Designing a nanobody against UPF0346 protein GTNG_1419

The target is UPF0346 protein GTNG_1419 from Geobacillus: MEKSFYRYLLRFRHGYEEDPVVRFANGAYDDHGFPKGSADYEELSGYLELNGDYLESMVIFDELWEQFLHET

The starting nanobody, numbered sequentially along its chain, is: QVQLVESGGGVVQTGDSLMLSCTVSGHEFKPQVSGWFRQTPRKQREFVAAIRVIGDTPIYGNSVKGRFTVSRDNAKNMVYLRMNSLKPEDTAVYFCAVNPVLGPFLYRPEDFDYWGQGTQVTVSS

A model of the two together, with the target as the first chain:
């Protein structure tokens, strides 16, 4: 079974909209250009720095990435 | 090995303020989400407030928004709930809860693995 940060992130879509983690998940879901198959930290972080206006801070991405790695 | 101890509960009058504290202890335990829930005998445990370690944005239940404030002191490993403008409807046992994992939800009791014993808050009319 292929592991995907994108699929992991989508688990967070159904919470409080004030939560920046929820906004990140929903923003990525709505972002048709999101690299859905990527498992490369550098590719994902670079993409989000340029195109991730729905991501409040890179700290949120970094923490979710670390958790994603430990779950797999 | 993880222990949560609430303090600060008591009997107060309508309109009063009260601050609850929760001490979180445990070897190498690092909570990622901290929250407060409350329960009366007839109701399910109600979400009050939560805060993620990341993102610095507290989340509140609708019945307490604007009156209650949740905060953390990472150096002391403590979680606080400041309750202002208390009403008789706020009477409940208040529980501190934490989770070491960034879960997809902050408001569901089943997503929290560690709970305190609860502290009674009683607001007289």
């Amino acid at each position: 079974m292929e592991k995907s940060f994108y699929r992991y992130l989508l688990r967070f879509r159904h919470g409080y909209e004030e939560d920046p983690v929820v906004r990140f998940a929903n923003g990525a879901y709505d972002d048709h250009g999101f690299p859905k198959g990527s498992a490369d930290y550098e590719e994902l972080s670079g993409y989000l720095e340029l195109n991730g206006d729905y991501l409040e801070s890179m700290v949120i991405f970094d923490e979710l990435w670390e958790q994603f790695l430990h779950e797999t | 090995q993880v222990q949560l101890v609430e303090s600060g509960g008591g009997v107060v009058q309508t309109g009063d303020s009260l601050m609850l504290s929760c001490t979180v202890s445990g070897h190498e335990f690092k909570p990622q989400v901290s929250g407060w829930f409350r329960q009366t005998p007839r109701k399910q445990r109600e979400f009050v407030a939560a805060i993620r370690v990341i993102g610095d944005t507290p989340i509140y239940g609708n019945s307490v928004k604007g009156r209650f404030t949740v905060s953390r002191d990472n150096a002391k490993n403590m979680v606080y709930l400041r309750m202002n403008s208390l009403k008789p409807e706020d009477t409940a046992v208040y529980f501190c809860a934490v989770n070491p994992v960034l879960g997809p939800f902050l408001y569901r009791p089943e997503d929290f693995d560690y709970w305190g014993q609860g502290t009674q808050v009683t607001v007289s009319s």

Every structure and binding outcome here is predicted from a modeled interface rather than measured.

Might the binder's F105Q variant be expected to bind the target more poorly? No, predicted binding is about the same. The substitution trades an aromatic ring in CDR3 for a polar amide, but neither version settles into a reliable pose, so there are no contacts to compare. The starting design remains the parent sequence, the best so far and the basis for the next round.

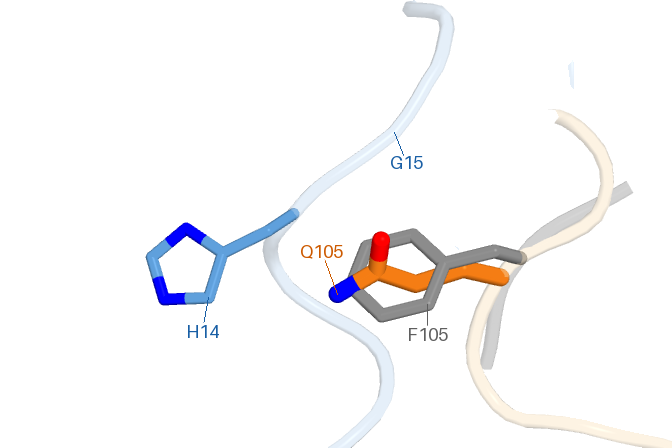
F105Q near target H14 and G15, with the old side chain in gray, the new one in orange and target residues in blue. Dashes in these pictures mark polar contacts in a single prediction; the text counts only contacts that most of the models share.

Does G103S disrupt the binder's association with the target? No, modeled association is essentially unaffected. Serine adds a small hydroxyl side chain to CDR3, yet the binder's placement stays uncertain, and G103 is retained.

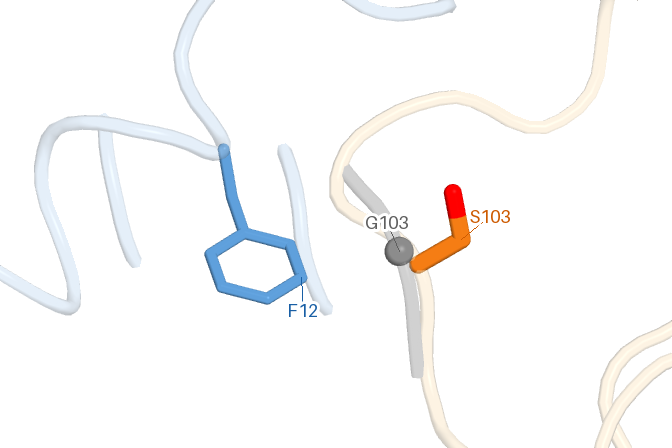
G103S near target F12.

If G55A were adopted, would it be worth keeping? Yes, predicted binding improves. A defined pose now emerges, with A55 in CDR2 resting against target P20. Alanine adds a methyl group suited to proline's nonpolar ring and may also restrain the loop. G55A joins the parent sequence.

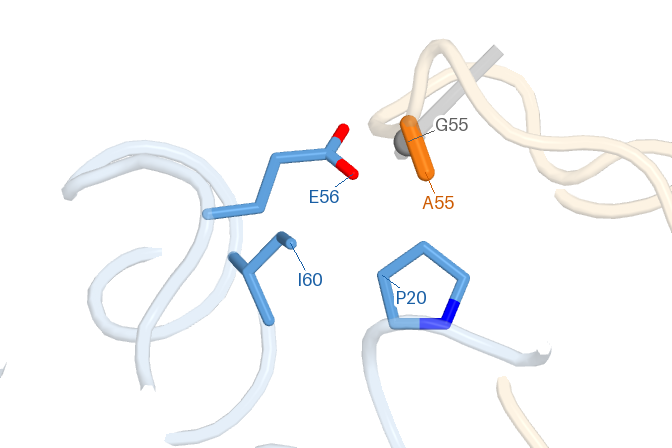
G55A with target P20, E56 and I60.

Is it true that L106I would impair recognition of the target? Not true; predicted recognition improves greatly. Either side chain at this CDR3 position only grazes target D19, but nearby binder L102 gains a nonpolar contact with target L64. Isoleucine branches closer to the backbone, so it may help indirectly by shaping the loop. L106I is carried forward.

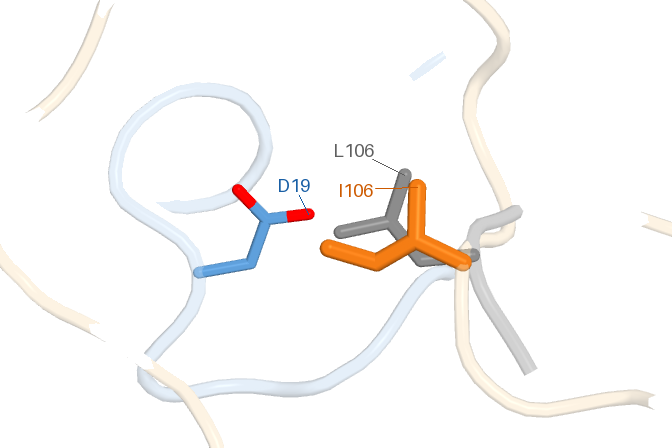
L106I near target D19.

Does combining D56N, G103Q, P104R and Y107F weaken binding? Yes, the prediction is far worse, and the pose becomes uncertain. In the parent sequence, D56 in CDR2 makes a backbone hydrogen bond to target E56, despite their like charges. In CDR3, G103 brushes target F12, P104 packs against that ring, and Y107 lies on target Y16. Replacing a rigid proline with a long, charged arginine could outweigh any relief of repulsion, but the substitutions cannot be judged separately. None is kept.

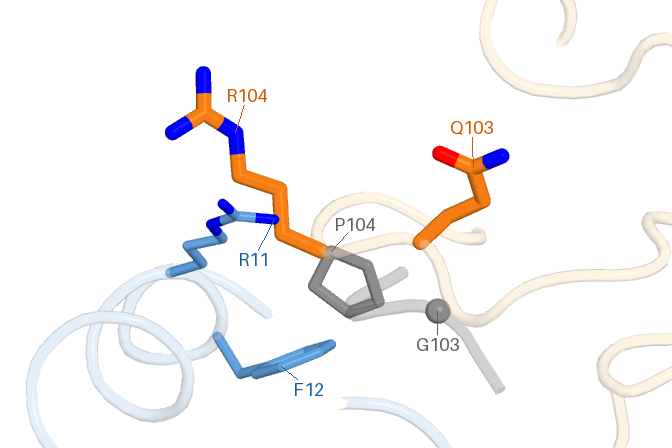
P104R and G103Q with target R11 and F12.

Might the L102K variant be expected to bind more poorly? Yes, much poorer binding is expected. Binder L102 sits against target E63 and L64 while its backbone hydrogen-bonds to target Q67; with lysine, no dependable pose remains. Even with a glutamate nearby, this spot appears to suit a nonpolar side chain better than a positive charge. Leucine stays.

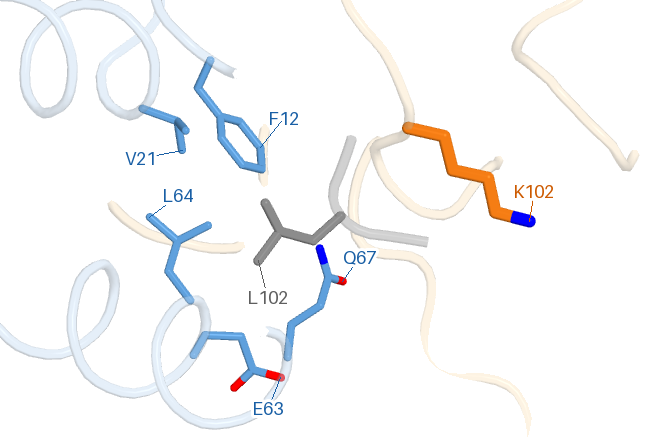
L102K, with the variant laid onto the earlier pose, beside target F12, V21, E63, L64 and Q67.

Do T57V, L102F, F105Y and Y107R together disrupt association? Yes, modeled association is severely disrupted, and the binder has no clear placement. T57 in CDR2 touches target P20 and hydrogen-bonds to target E56, a bond valine's side chain cannot make. The other substitutions enlarge L102, add a hydroxyl to the ring lying on target G15, and put a charge where Y107 meets target Y16. Any could contribute, and all are dropped.

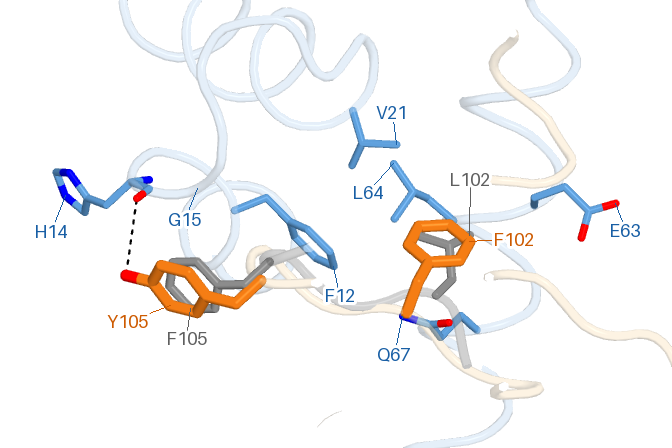
L102F and F105Y with target F12, H14, G15, V21, E63, L64 and Q67.

If Y107L were adopted, would it be worth keeping? No, predicted binding declines sharply. Binder Y107 packs against target Y16, and the leucine variant loses the defined pose. Leucine is still hydrophobic, but in this sequence context it may not make up for the broad aromatic surface. The parent sequence is unchanged.

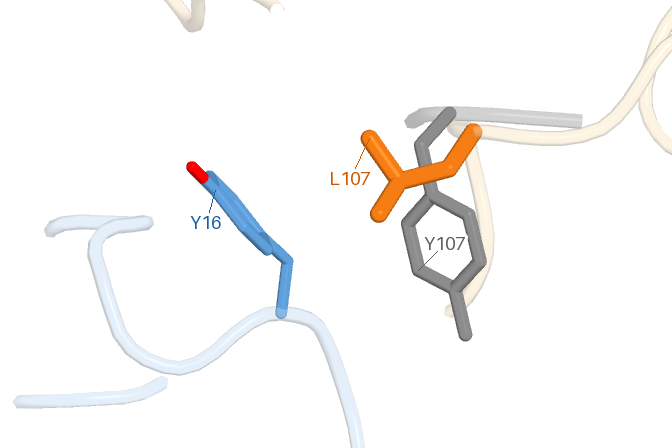
Y107L beside target Y16.

Is it true that T57I, F105Q, Y107L and F112Y together would impair recognition? Not true; predicted recognition improves, and the pose shifts. I57 gives up threonine's hydrogen bond to target E56 but covers target I60 as well as P20, a good match for a larger nonpolar side chain. Q105 replaces packing on target G15 with a hydrogen bond to the backbone of target H14. L107 rests on target Y16, while position 112 in CDR3 has no lasting target contact before or after.

Elsewhere, binder Q32 gains a hydrogen bond to target Q67, binder I54 reaches target L64, and binder A55 exchanges target P20 for V59. Binder R52 loses its packing on target V21, and binder D56 its bond to target E56. All four substitutions enter the parent sequence, and none can claim the credit. Alone, F105Q made little difference and Y107L was very costly, so context evidently matters.

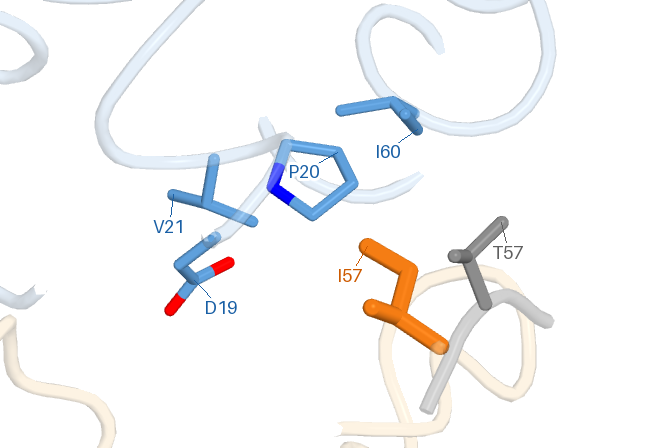
T57I, with the old binder laid onto the new pose, beside target D19, P20, V21 and I60.

Does pairing Q32H with L102Y weaken binding? Yes, it is predicted to be far weaker, with no reliable pose. Q32 in CDR1 hydrogen-bonds to target Q67, and binder L102 now lies against target F12 and Q67. Histidine changes the bonding geometry and tyrosine needs more room, so either could upset this shared site. Neither is kept.

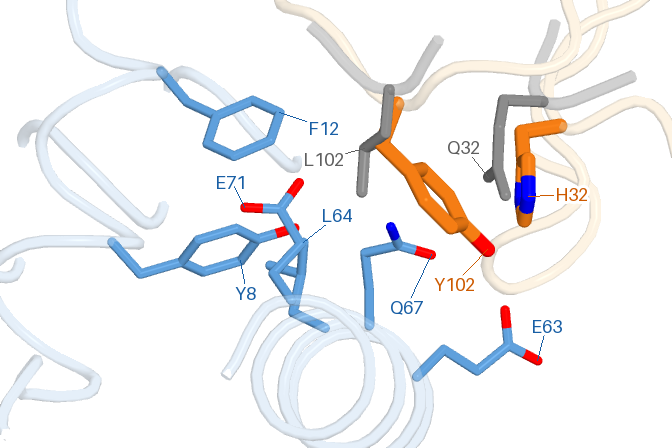
L102Y and Q32H with target Y8, F12, E63, L64, Q67 and E71.

Might the variant with P31I and V53A be expected to bind more poorly? No, it should bind better, according to the model. Position 31 in CDR1 makes no consistent target contact as either residue, and position 53 in CDR2 only skims target E63 in both versions. The contacts do not explain the gain, though altered loop shape is a possibility. Both substitutions join the parent sequence.

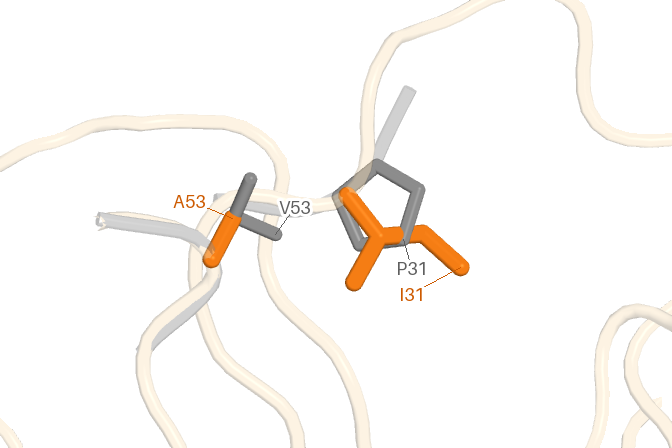
V53A and P31I, with no target residue close enough to be drawn.

Do R52L, I57K, L102T and G103S together disrupt association? Yes, computed association is far worse, and the pose is unresolved. R52L removes the CDR2 charge that forms a salt bridge with target D19, while I57K brings a charge to nonpolar target P20 and I60. L102T shrinks the side chain against target F12 and Q67, and G103S alters a residue that just brushes F12. With several plausible causes, the whole set is discarded.

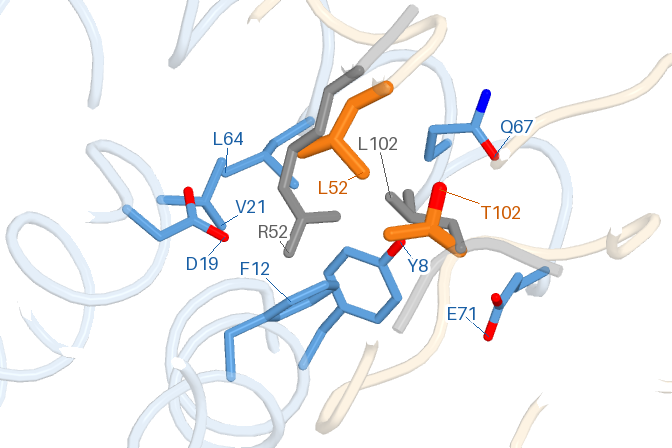
L102T and R52L with target Y8, F12, D19, V21, L64, Q67 and E71.

If I106N were adopted, would it be worth keeping? No, predicted binding falls steeply, and the binder's placement becomes uncertain. Binder I106 hardly meets target D19, so direct contact explains little. Together with the gain from L106I, this suggests that a hydrophobic side chain of the right shape supports CDR3. Isoleucine stays.

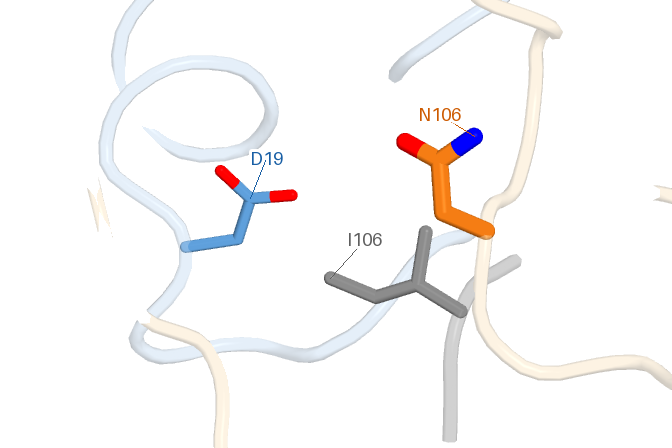
I106N near target D19.

Is it true that Q32F would impair recognition? True, predicted recognition is worse, although a defined pose survives. Binder F32 lies against target Q67 but cannot make glutamine's side-chain hydrogen bond. Packing seems an incomplete replacement for that polar pairing, so Q32 remains.

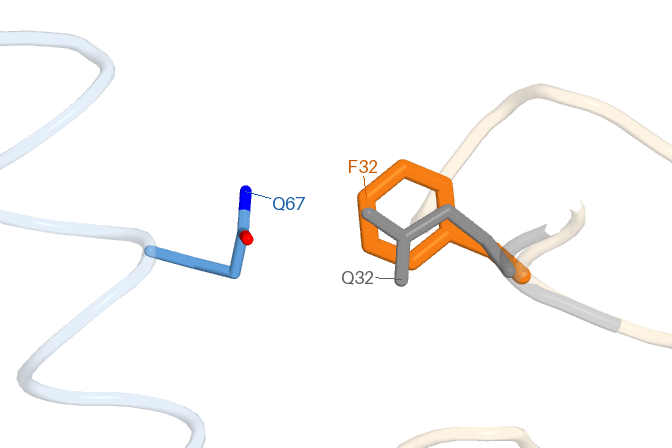
Q32F beside target Q67.

Does the combination of Q32N, I54R, I57N and G103Y weaken binding? Yes, modeled binding is much weaker, and no clear pose emerges. In CDR2, I54 packs on target I60, E63 and L64, and I57 on target P20 and I60, so charged or polar replacements plausibly suit this largely hydrophobic patch poorly. Q32N also shortens the reach toward target Q67, and G103Y adds bulk near target F12. Their effects cannot be separated, and none is retained.

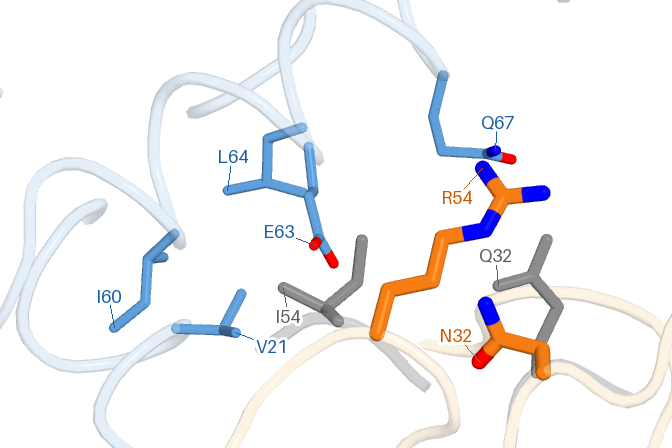
I54R and Q32N, with the variant laid onto the earlier pose, beside target V21, I60, E63, L64 and Q67.

Might the variant with E28T and Q32F be expected to bind more poorly? Yes, poorer binding is expected. Position 28 in CDR1 has no persistent target contact either way, while binder F32 again swaps the hydrogen bond to target Q67 for packing. The decline resembles that of Q32F alone, and the parent sequence stands.

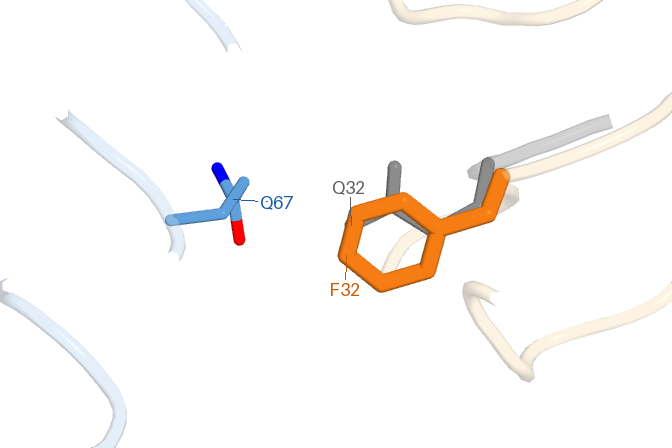
Q32F, from the variant also carrying E28T, beside target Q67.

Do K30P and Q32F together disrupt association? Yes, predicted association is weaker. Proline at position 30 in CDR1 loses lysine's glancing contact with target Q67, and F32 once more packs there without the hydrogen bond. Binder R52 gains packing on target D19, apparently too little to compensate. Both substitutions are dropped.

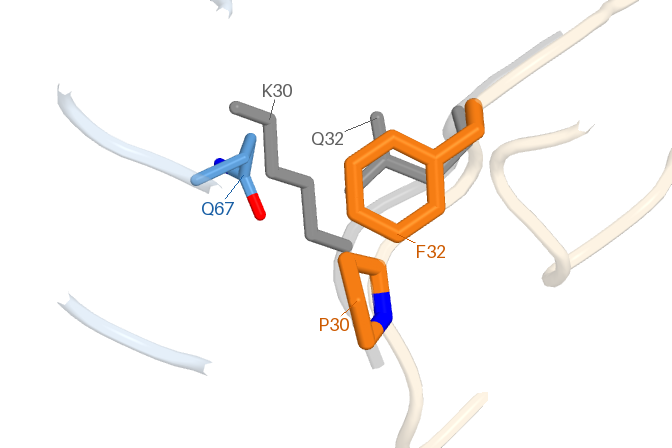
Q32F and K30P beside target Q67.

If K30A, R52Y, A55F and L102V were adopted, would they be worth keeping? No, predicted binding declines greatly, leaving no trustworthy pose. Binder A55 nestles against target V59 and I60, with a backbone hydrogen bond to target E63, and phenylalanine may be too large there. R52Y removes the charge paired with target D19, L102V shortens the reach toward target F12 and Q67, and K30A trims a marginal contact with Q67. No single cause is established, and none is kept.

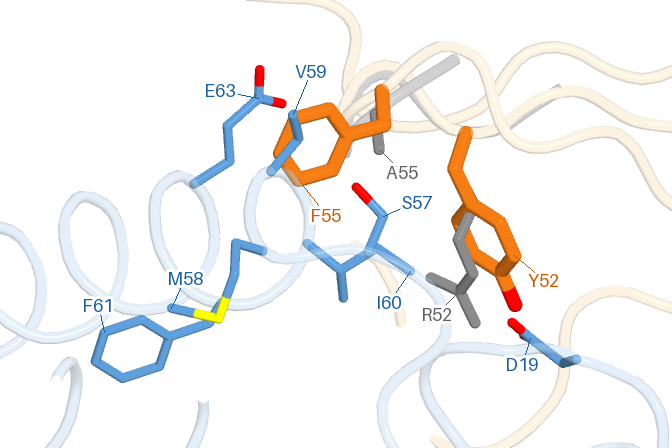
A55F and R52Y, with the variant laid onto the earlier pose, beside target D19, S57, M58, V59, I60, F61 and E63.

The best design overall carries P31I, V53A, G55A, T57I, F105Q, L106I, Y107L and F112Y. It has a confidently modeled interface and is predicted to bind far better than the start: QVQLVESGGGVVQTGDSLMLSCTVSGHEFKIQVSGWFRQTPRKQREFVAAIRAIADIPIYGNSVKGRFTVSRDNAKNMVYLRMNSLKPEDTAVYFCAVNPVLGPQILRPEDYDYWGQGTQVTVSS

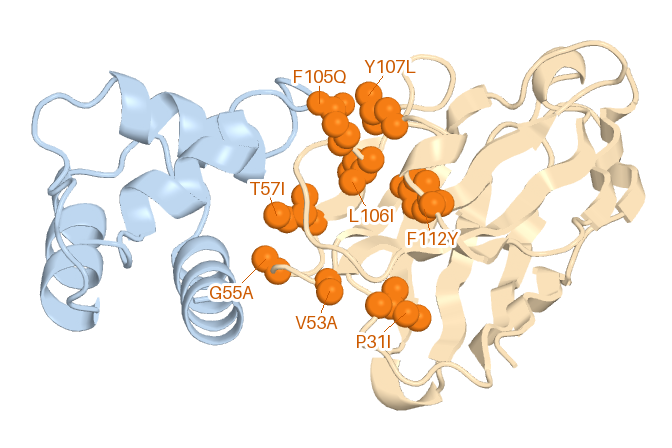
The final complex, with the target in pale blue, the binder in pale orange and side chains that differ from the start as orange spheres.

Against this target, the predictions favor compact hydrophobic side chains on the helices. In CDR2, I54, a small A55 and I57 cover the patch formed by target P20, V59, I60, E63 and L64. In CDR3, L102 and P104 meet target F12, with I106 probably supporting the loop. Binder I59 and L107 extend the packing to Y16 in the target's loop.

Around that core, the models favor matched polar partners: binder Q32 for target Q67, Q105 for the backbone of target H14, and the positive charges of R52 and framework K65 for target D19 and E18, respectively. Several of these preferences rest on the modeled contacts rather than on isolated substitutions.

The clearest things to avoid, by these predictions, are lysine at binder position 102, asparagine at 106 and phenylalanine at 32. Evidence from combined substitutions also argues, less firmly, against resizing L102, enlarging A55, removing the charge of R52, or making I54 and I57 polar. Leucine at 107 is supported only in the company of the substitutions that arrive with it.